# Mutating a minibinder against a DNA-packaging protein

The target is a DNA-packaging protein.

Target sequence: MAVGDEYLASVRHSVRLSSTVHDGELTDLINAARADLVLGGVLEAKANDETDPLIKKAVTTYVKAEFGLDNEDADRLRASYKEQRNGLSLSDSYIAAEGG

Starting binder sequence: QSVPEFVEEVRRLLREVEEPTIEEETMIRQIEVMLRGIEEKGTASEELRSALRRTRRALVSGDEAEARRLADEAIRMLREAKAAQ

This is the structural model for those sequences.
Amino acid sequence: MAVGDEYLASVRHSVRLSSTVHDGELTDLINAARADLVLGGVLEAKANDETDPLIKKAVTTYVKAEFGLDNEDADRLRASYKEQRNGLSLSDSYIAAEGG
Amino acid sequence: QSVPEFVEEVRRLLREVEEPTIEEETMIRQIEVMLRGIEEKGTASEELRSALRRTRRALVSGDEAEARRLADEAIRMLREAKAAQ
């Protein structure tokens, strides 16, 4: 469940924070997104790959949807996240192959 | 046109989309995953290539509804091709 400092900083900036006060919550949300990706069929190693820009965008979208209260874009961001998660299966490198 | 040249062409042109909406960004990410899948296979039908080029054009022109329709078409083509293997 380790989250790299630069990955965390990138997510922090995506929710318009400059302070590290909320880093605990951001870390929890990043790990929730990773778990949801795995439940959706993404390989655990890929869900945790901080160098993959498509994974990073999906995780960031999840965090933007769930961070804070009164997010008027929350429903649109949740829909975007789900579409991104489901779309990852369009590349075999992201999914657990059944029996393979 | 070779698969690497096609993929690079679409990636390059997608960078022309400025300040995408949430929905446009979603489609761009979906296209990027499809391009990665095409690279992994080393092949893409002319129909799939055409659909992706049209989707990219719609995104660059800001026609979000057309882009959504075309992106869904491309996704269905790719999924059908994978299921047929």

All structures and effects described here are computed predictions, untested by experiment.

## 1. V33→M + M34→Y

If V33→M + M34→Y is introduced into the starting binder, binding is predicted to weaken greatly. Both positions lie in binder helix 2, where V33 rests against target L54, L88, L90 and S91, and M34 against L90. The mutant cannot be placed reliably on the target. Larger side chains may crowd this nonpolar patch, although neither mutation can be blamed alone. The starting design remains the current lead.

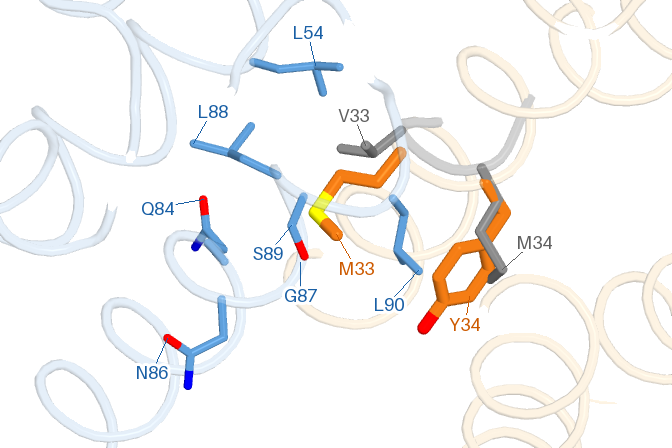
V33→M + M34→Y laid onto the earlier pose, with old side chains in gray, new ones in orange and target residues, including L54, L88 and L90, in blue. Here and below, any dashes link polar atoms that lie close in one sampled model; some don't hold up in repeat predictions, and the text doesn't count them.

## 2. E23→S

Checked in silico, E23→S looks like a major downgrade. E23, in binder helix 2, forms a salt bridge with target R76. Serine is shorter and uncharged, so loss of that pairing may explain why the mutant has no dependable binding mode. E23 is retained.

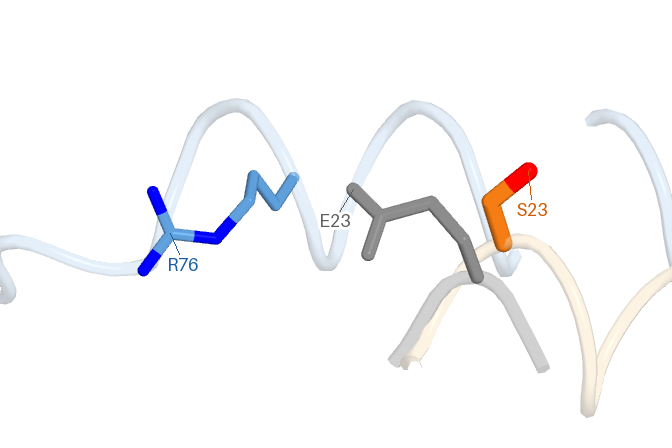
E23→S beside target R76.

## 3. M34→W + R79→K

The prediction for M34→W + R79→K is that binding is sharply down. Binder M34 and R79, the latter in helix 4, both touch target L90, and R79 also hydrogen-bonds to the backbone of target N86. No convincing complex emerges for the mutant. Tryptophan may be too bulky, or lysine may fail to reproduce arginine's hydrogen bond. Neither is kept.

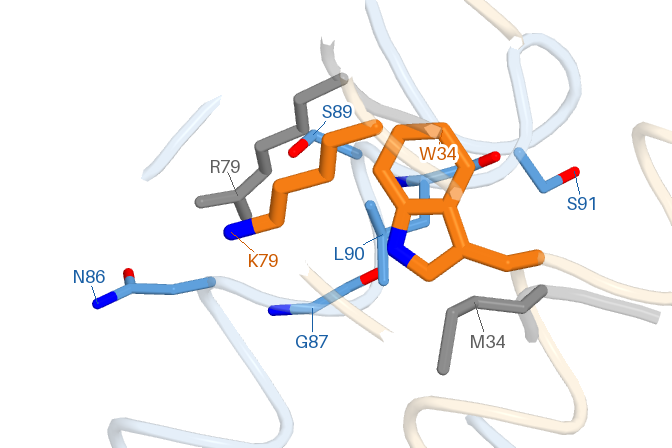
M34→W + R79→K laid onto the earlier pose, near target N86 and L90.

## 4. Q30→N + V33→L

Modelled binding after Q30→N + V33→L is greatly reduced. In binder helix 2, Q30 only grazes target E83 and L90, whereas V33 sits among the target's leucines. The mutant's placement is uncertain. A second setback involving a larger residue at 33 suggests limited room, but neither mutant isolates that position. The current lead stands.

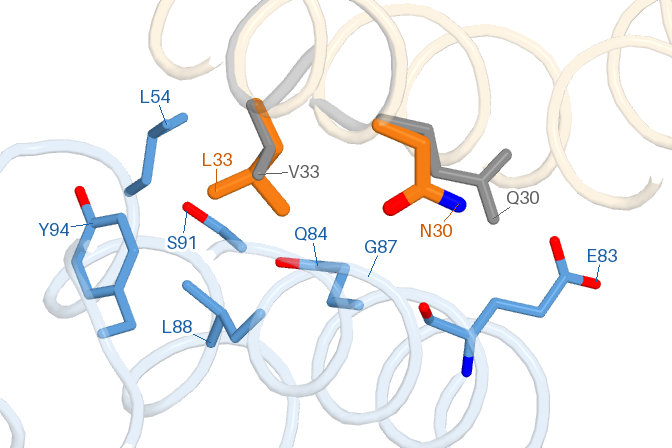
Q30→N + V33→L with target L54, E83 and L88.

## 5. R36→I

The computed verdict on R36→I is that it strongly destabilizes binding. R36, in binder helix 2, makes a salt bridge with target D52 and both hydrogen-bonds to and lies against Y94. Isoleucine cannot make those polar bonds and merely brushes the surface.

Binder Q30 gains contact with target E83, but V33 loses L90 and S91, and M34 loses L90. The penalty may therefore reflect disturbed packing nearby as much as the missing arginine. The mutation is dropped.

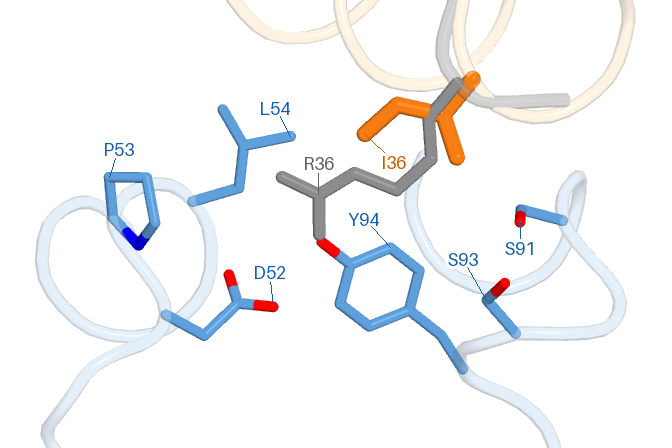
R36→I near target D52, L54 and Y94.

## 6. E40→D + K82→I

If the binder carries E40→D + K82→I, binding is expected to weaken markedly. E40 in helix 2 hydrogen-bonds to target S91, S93 and the backbone of D92, while K82 in helix 4 pairs with the charge of D92. Aspartate shortens one side chain and isoleucine removes the other's charge, both beside the same target segment. Without a trustworthy model of the complex, the cause stays unresolved. Both mutations are set aside.

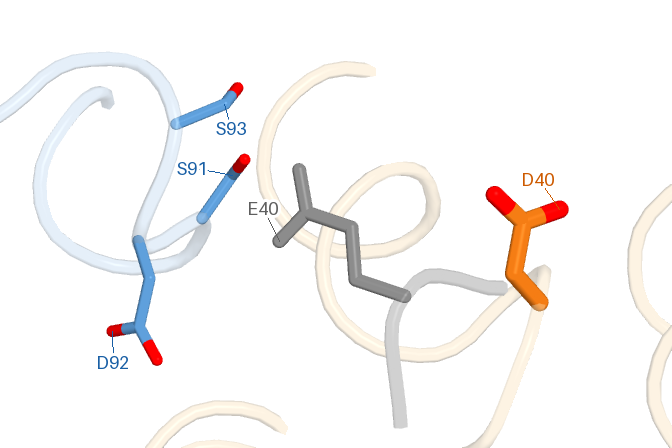
E40→D laid onto the earlier pose, beside target S91, D92 and S93.

## 7. R36→M + E40→T

Examined computationally, R36→M + E40→T looks like a large step down. Binder R36 and E40 supply polar bonds to target D52 and the stretch from S91 to Y94. Methionine cannot form a salt bridge, and threonine has less reach than glutamate. The mutant finds no well-defined position, however, so the contacts cannot show whether either difference matters. The current lead is unchanged.

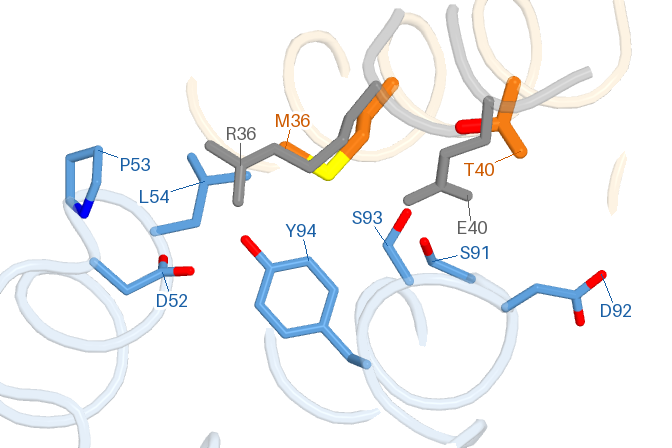
R36→M + E40→T with target D52, S91, S93 and Y94.

## 8. E23→K + T26→I

For E23→K + T26→I, predicted binding is far down. In the current lead, E23 pairs with target R76, and T26, one turn along helix 2, hydrogen-bonds to target S80 and touches E83. The mutant yields no reliable bound arrangement. Lysine would face a like charge and isoleucine lacks a hydroxyl, so either could be responsible. Neither is carried forward.

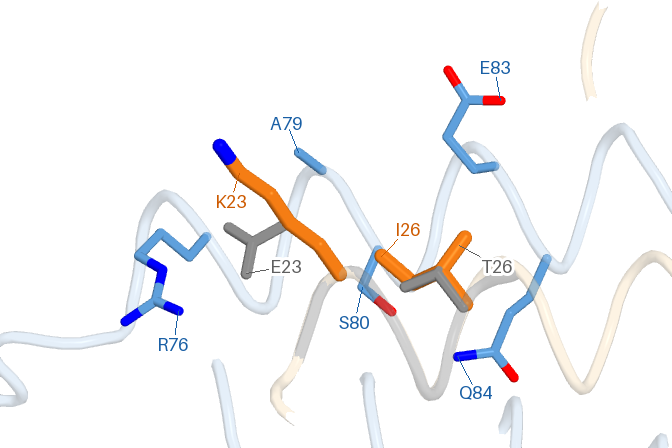
E23→K + T26→I laid onto the earlier pose, near target R76, S80 and E83.

## 9. L78→V

Modelled binding after L78→V is greatly improved. Position 78, in binder helix 4, contacts target L90 with either side chain, and binder V33 now also meets target G87. The smaller valine may let the helices settle more snugly around L90, although so modest a change in contacts does not fully explain the size of the gain. This mutant becomes the current lead.

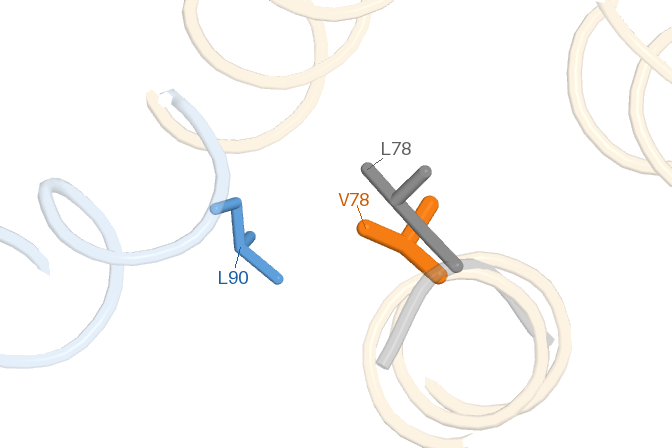
L78→V beside target L90.

## 10. T21→Q

The computed verdict on T21→Q, added to the current lead, is severe destabilization of binding. T21 lies in a binder loop just before helix 2 and makes only glancing contact with target R76. The mutant's position is unresolved, and the contacts offer no explanation. Threonine often caps the start of a helix, a role glutamine might fill poorly. T21 stays.

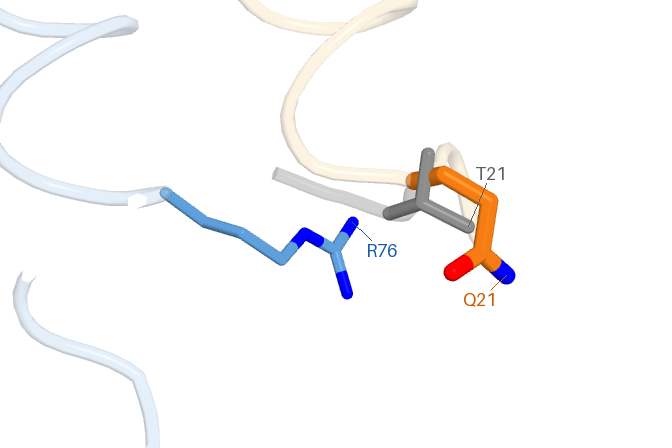
T21→Q near target R76.

## 11. R36→V

If R36→V is introduced, binding is predicted to stay about the same. The binder gives up its bonds to target D52 and Y94, and valine leans on target S91 instead. The arginine's interactions thus appear dispensable here. The contrast with R36→I could reflect valine's smaller size or the presence of V78, since both side chain and background differ. The current lead keeps R36.

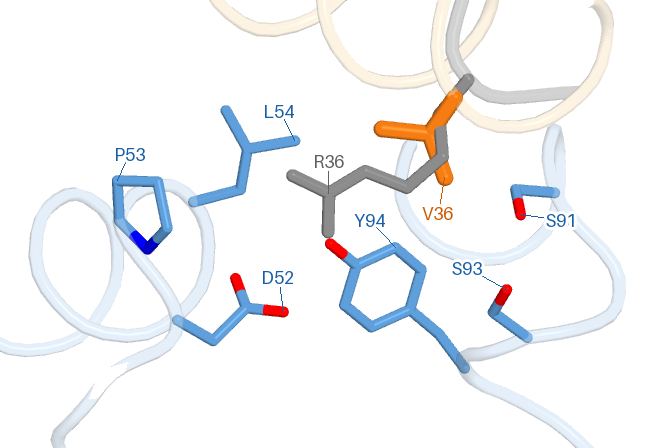
R36→V with target D52, S91 and Y94.

## 12. R29→F + R56→A

Checked in silico, R29→F + R56→A looks like an upgrade. R29, in binder helix 2, lies against target L54, K57 and Q84. Phenylalanine keeps these neighbors and adds A58 and L88. An aromatic ring plausibly suits this largely nonpolar surface, and it removes a positive charge beside K57.

Position 56, in binder helix 3, has no lasting contact with the target before or after. Elsewhere, binder V33 loses its contact with target G87, and R79 loses a hydrogen bond to target S89. The new packing is suggestive, but an indirect contribution from A56 cannot be excluded. Both mutations join V78 in the current lead.

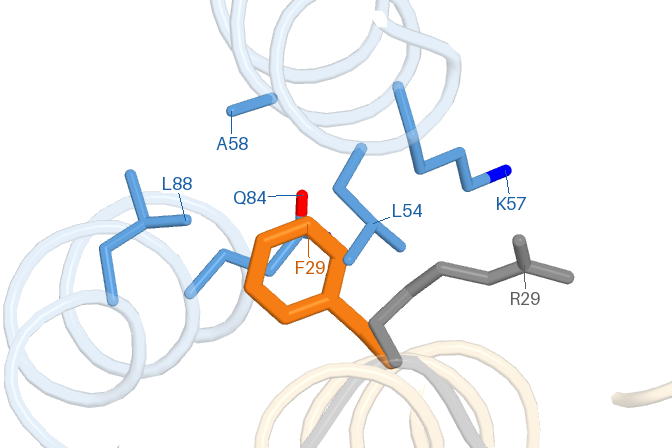
R29→F among target L54, K57, A58, Q84 and L88.

## 13. M34→V

The prediction for M34→V is that binding is essentially flat. Valine at binder position 34 reaches target L90, as methionine does. A modest aliphatic side chain seems sufficient, whereas the aromatic replacements fared badly, albeit in double mutants of the starting design. M34 is retained.

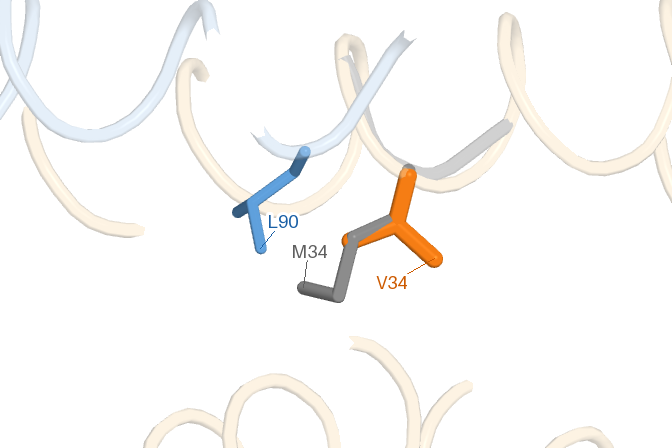
M34→V beside target L90.

## 14. E40→K

Modelled binding after E40→K is roughly unchanged. The hydrogen bonds to target S91 and S93 disappear, and lysine only skims S93. Binder E25 loses its packing against target K57, as does V33 against L88 and L90. Meanwhile, binder T26 gains packing against target S80, and binder R68 forms a salt bridge with target E83. These shifts may offset one another. The mutation is not adopted.

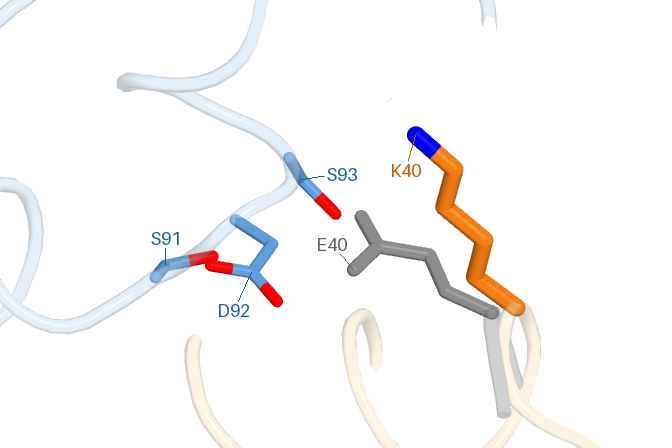
E40→K near target S91, D92 and S93.

## 15. R36→D + E40→K

The computed verdict on R36→D + E40→K is approximately neutral for binding. Binder position 36 trades target D52 and Y94 for a hydrogen bond to S93, which K40 scarcely reaches. Binder T26 and K82 gain packing against target S80 and L90, respectively, while binder E25, E32 and V33 each lose some. Tolerance of both charge reversals suggests an adaptable part of the interface. The current lead stands.

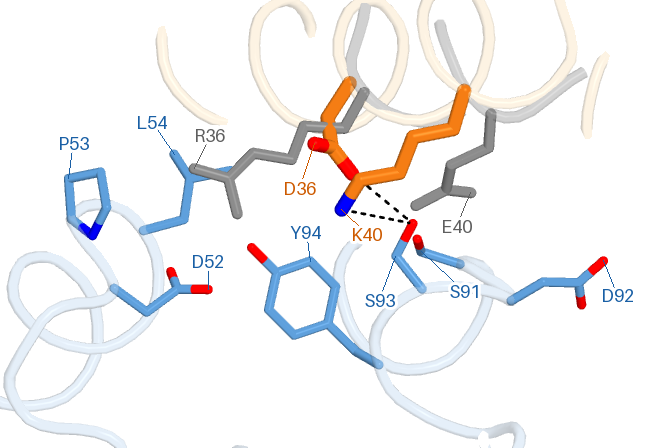
R36→D + E40→K with target D52, S91, S93 and Y94.

## 16. Q30→N + I75→V

If the binder receives Q30→N + I75→V, binding is expected to remain much the same. N30 hydrogen-bonds to target E83 and touches L90, while V75 in helix 4 preserves isoleucine's contact with L90. Binder R68 and R79 also gain polar bonds to target E83 and S89, respectively. Such bonds may add little because polar groups must shed water to form them. The tolerance of N30 here casts suspicion on L33 in mutant 4, though the backgrounds differ. Neither mutation is kept.

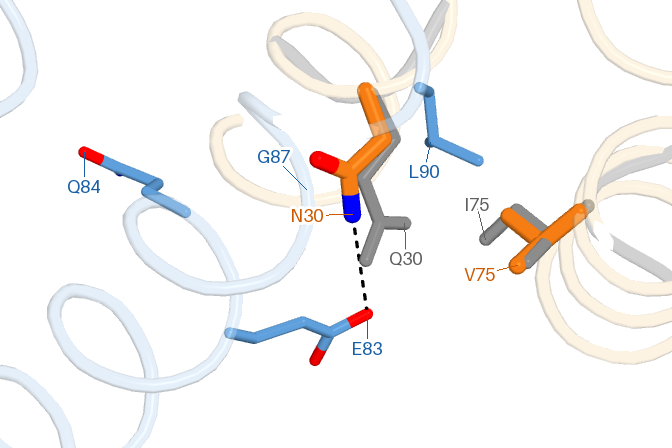
Q30→N + I75→V near target E83 and L90.

## 17. E32→K

Examined computationally, E32→K looks like an even trade. Either side chain at this position in binder helix 2 rests on target L54, presumably through its methylene groups, which would make the terminal charge unimportant. Binder K82 gains a hydrogen bond to the backbone of target S89 without evident benefit. E32 stays.

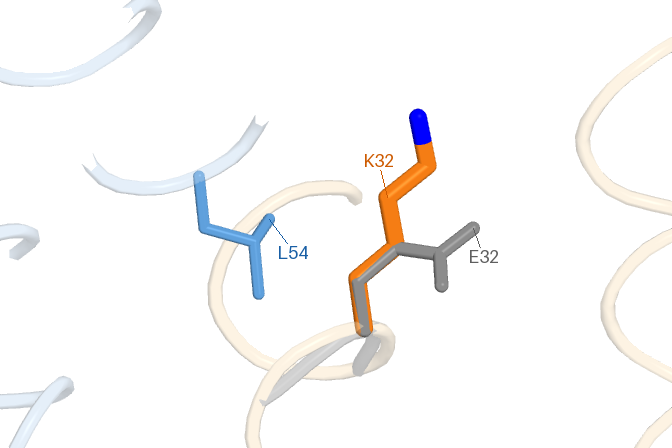
E32→K beside target L54.

## The resulting design and what the target favors

The best design is mutant 12, which carries L78→V + R29→F + R56→A. It is predicted to bind far better than the starting design, and its interface is modelled with confidence.

Final binder sequence: QSVPEFVEEVRRLLREVEEPTIEEETMIFQIEVMLRGIEEKGTASEELRSALRRTARALVSGDEAEARRLADEAIRMVREAKAAQ

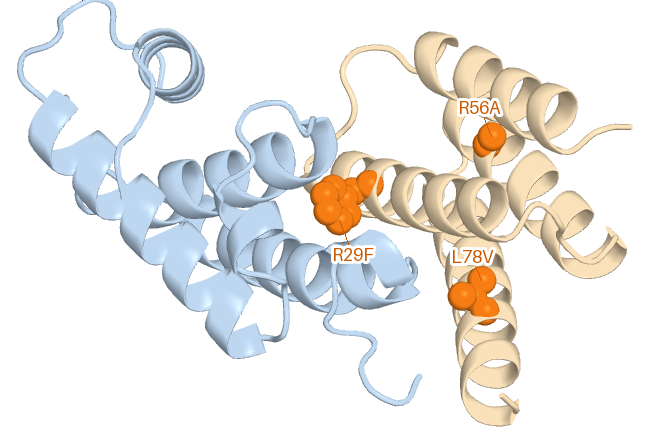
The final complex, with the target in pale blue, the binder in pale orange and side chains that differ from the start as orange spheres.

The predictions favor a nonpolar center, in which binder helices 2 and 4 cover target L54, L88 and L90. Valine at binder position 78 gives the clearest gain. Phenylalanine at 29 extends the packing, although it is assessed only together with A56. Position 33 appears suited to valine, while 34 accepts methionine or valine and 75 isoleucine or valine. Larger residues at 33 and aromatic ones at 34 are best avoided, on the evidence of double mutants.

Around this center, the predictions favor keeping binder T21 before helix 2 and an acidic E23 opposite target R76, since replacing either alone is costly. The best design also retains I22 against target L77, E25 paired with K57, T26 bonded to S80, R79 bonded to the N86 backbone and K82 paired with D92, though their individual contributions are not isolated. Binder positions 32, 36 and 40 tolerate varied side chains in the improved designs, but mutants involving 36 or 40 fare badly in the starting one, so that freedom should not be assumed in another background.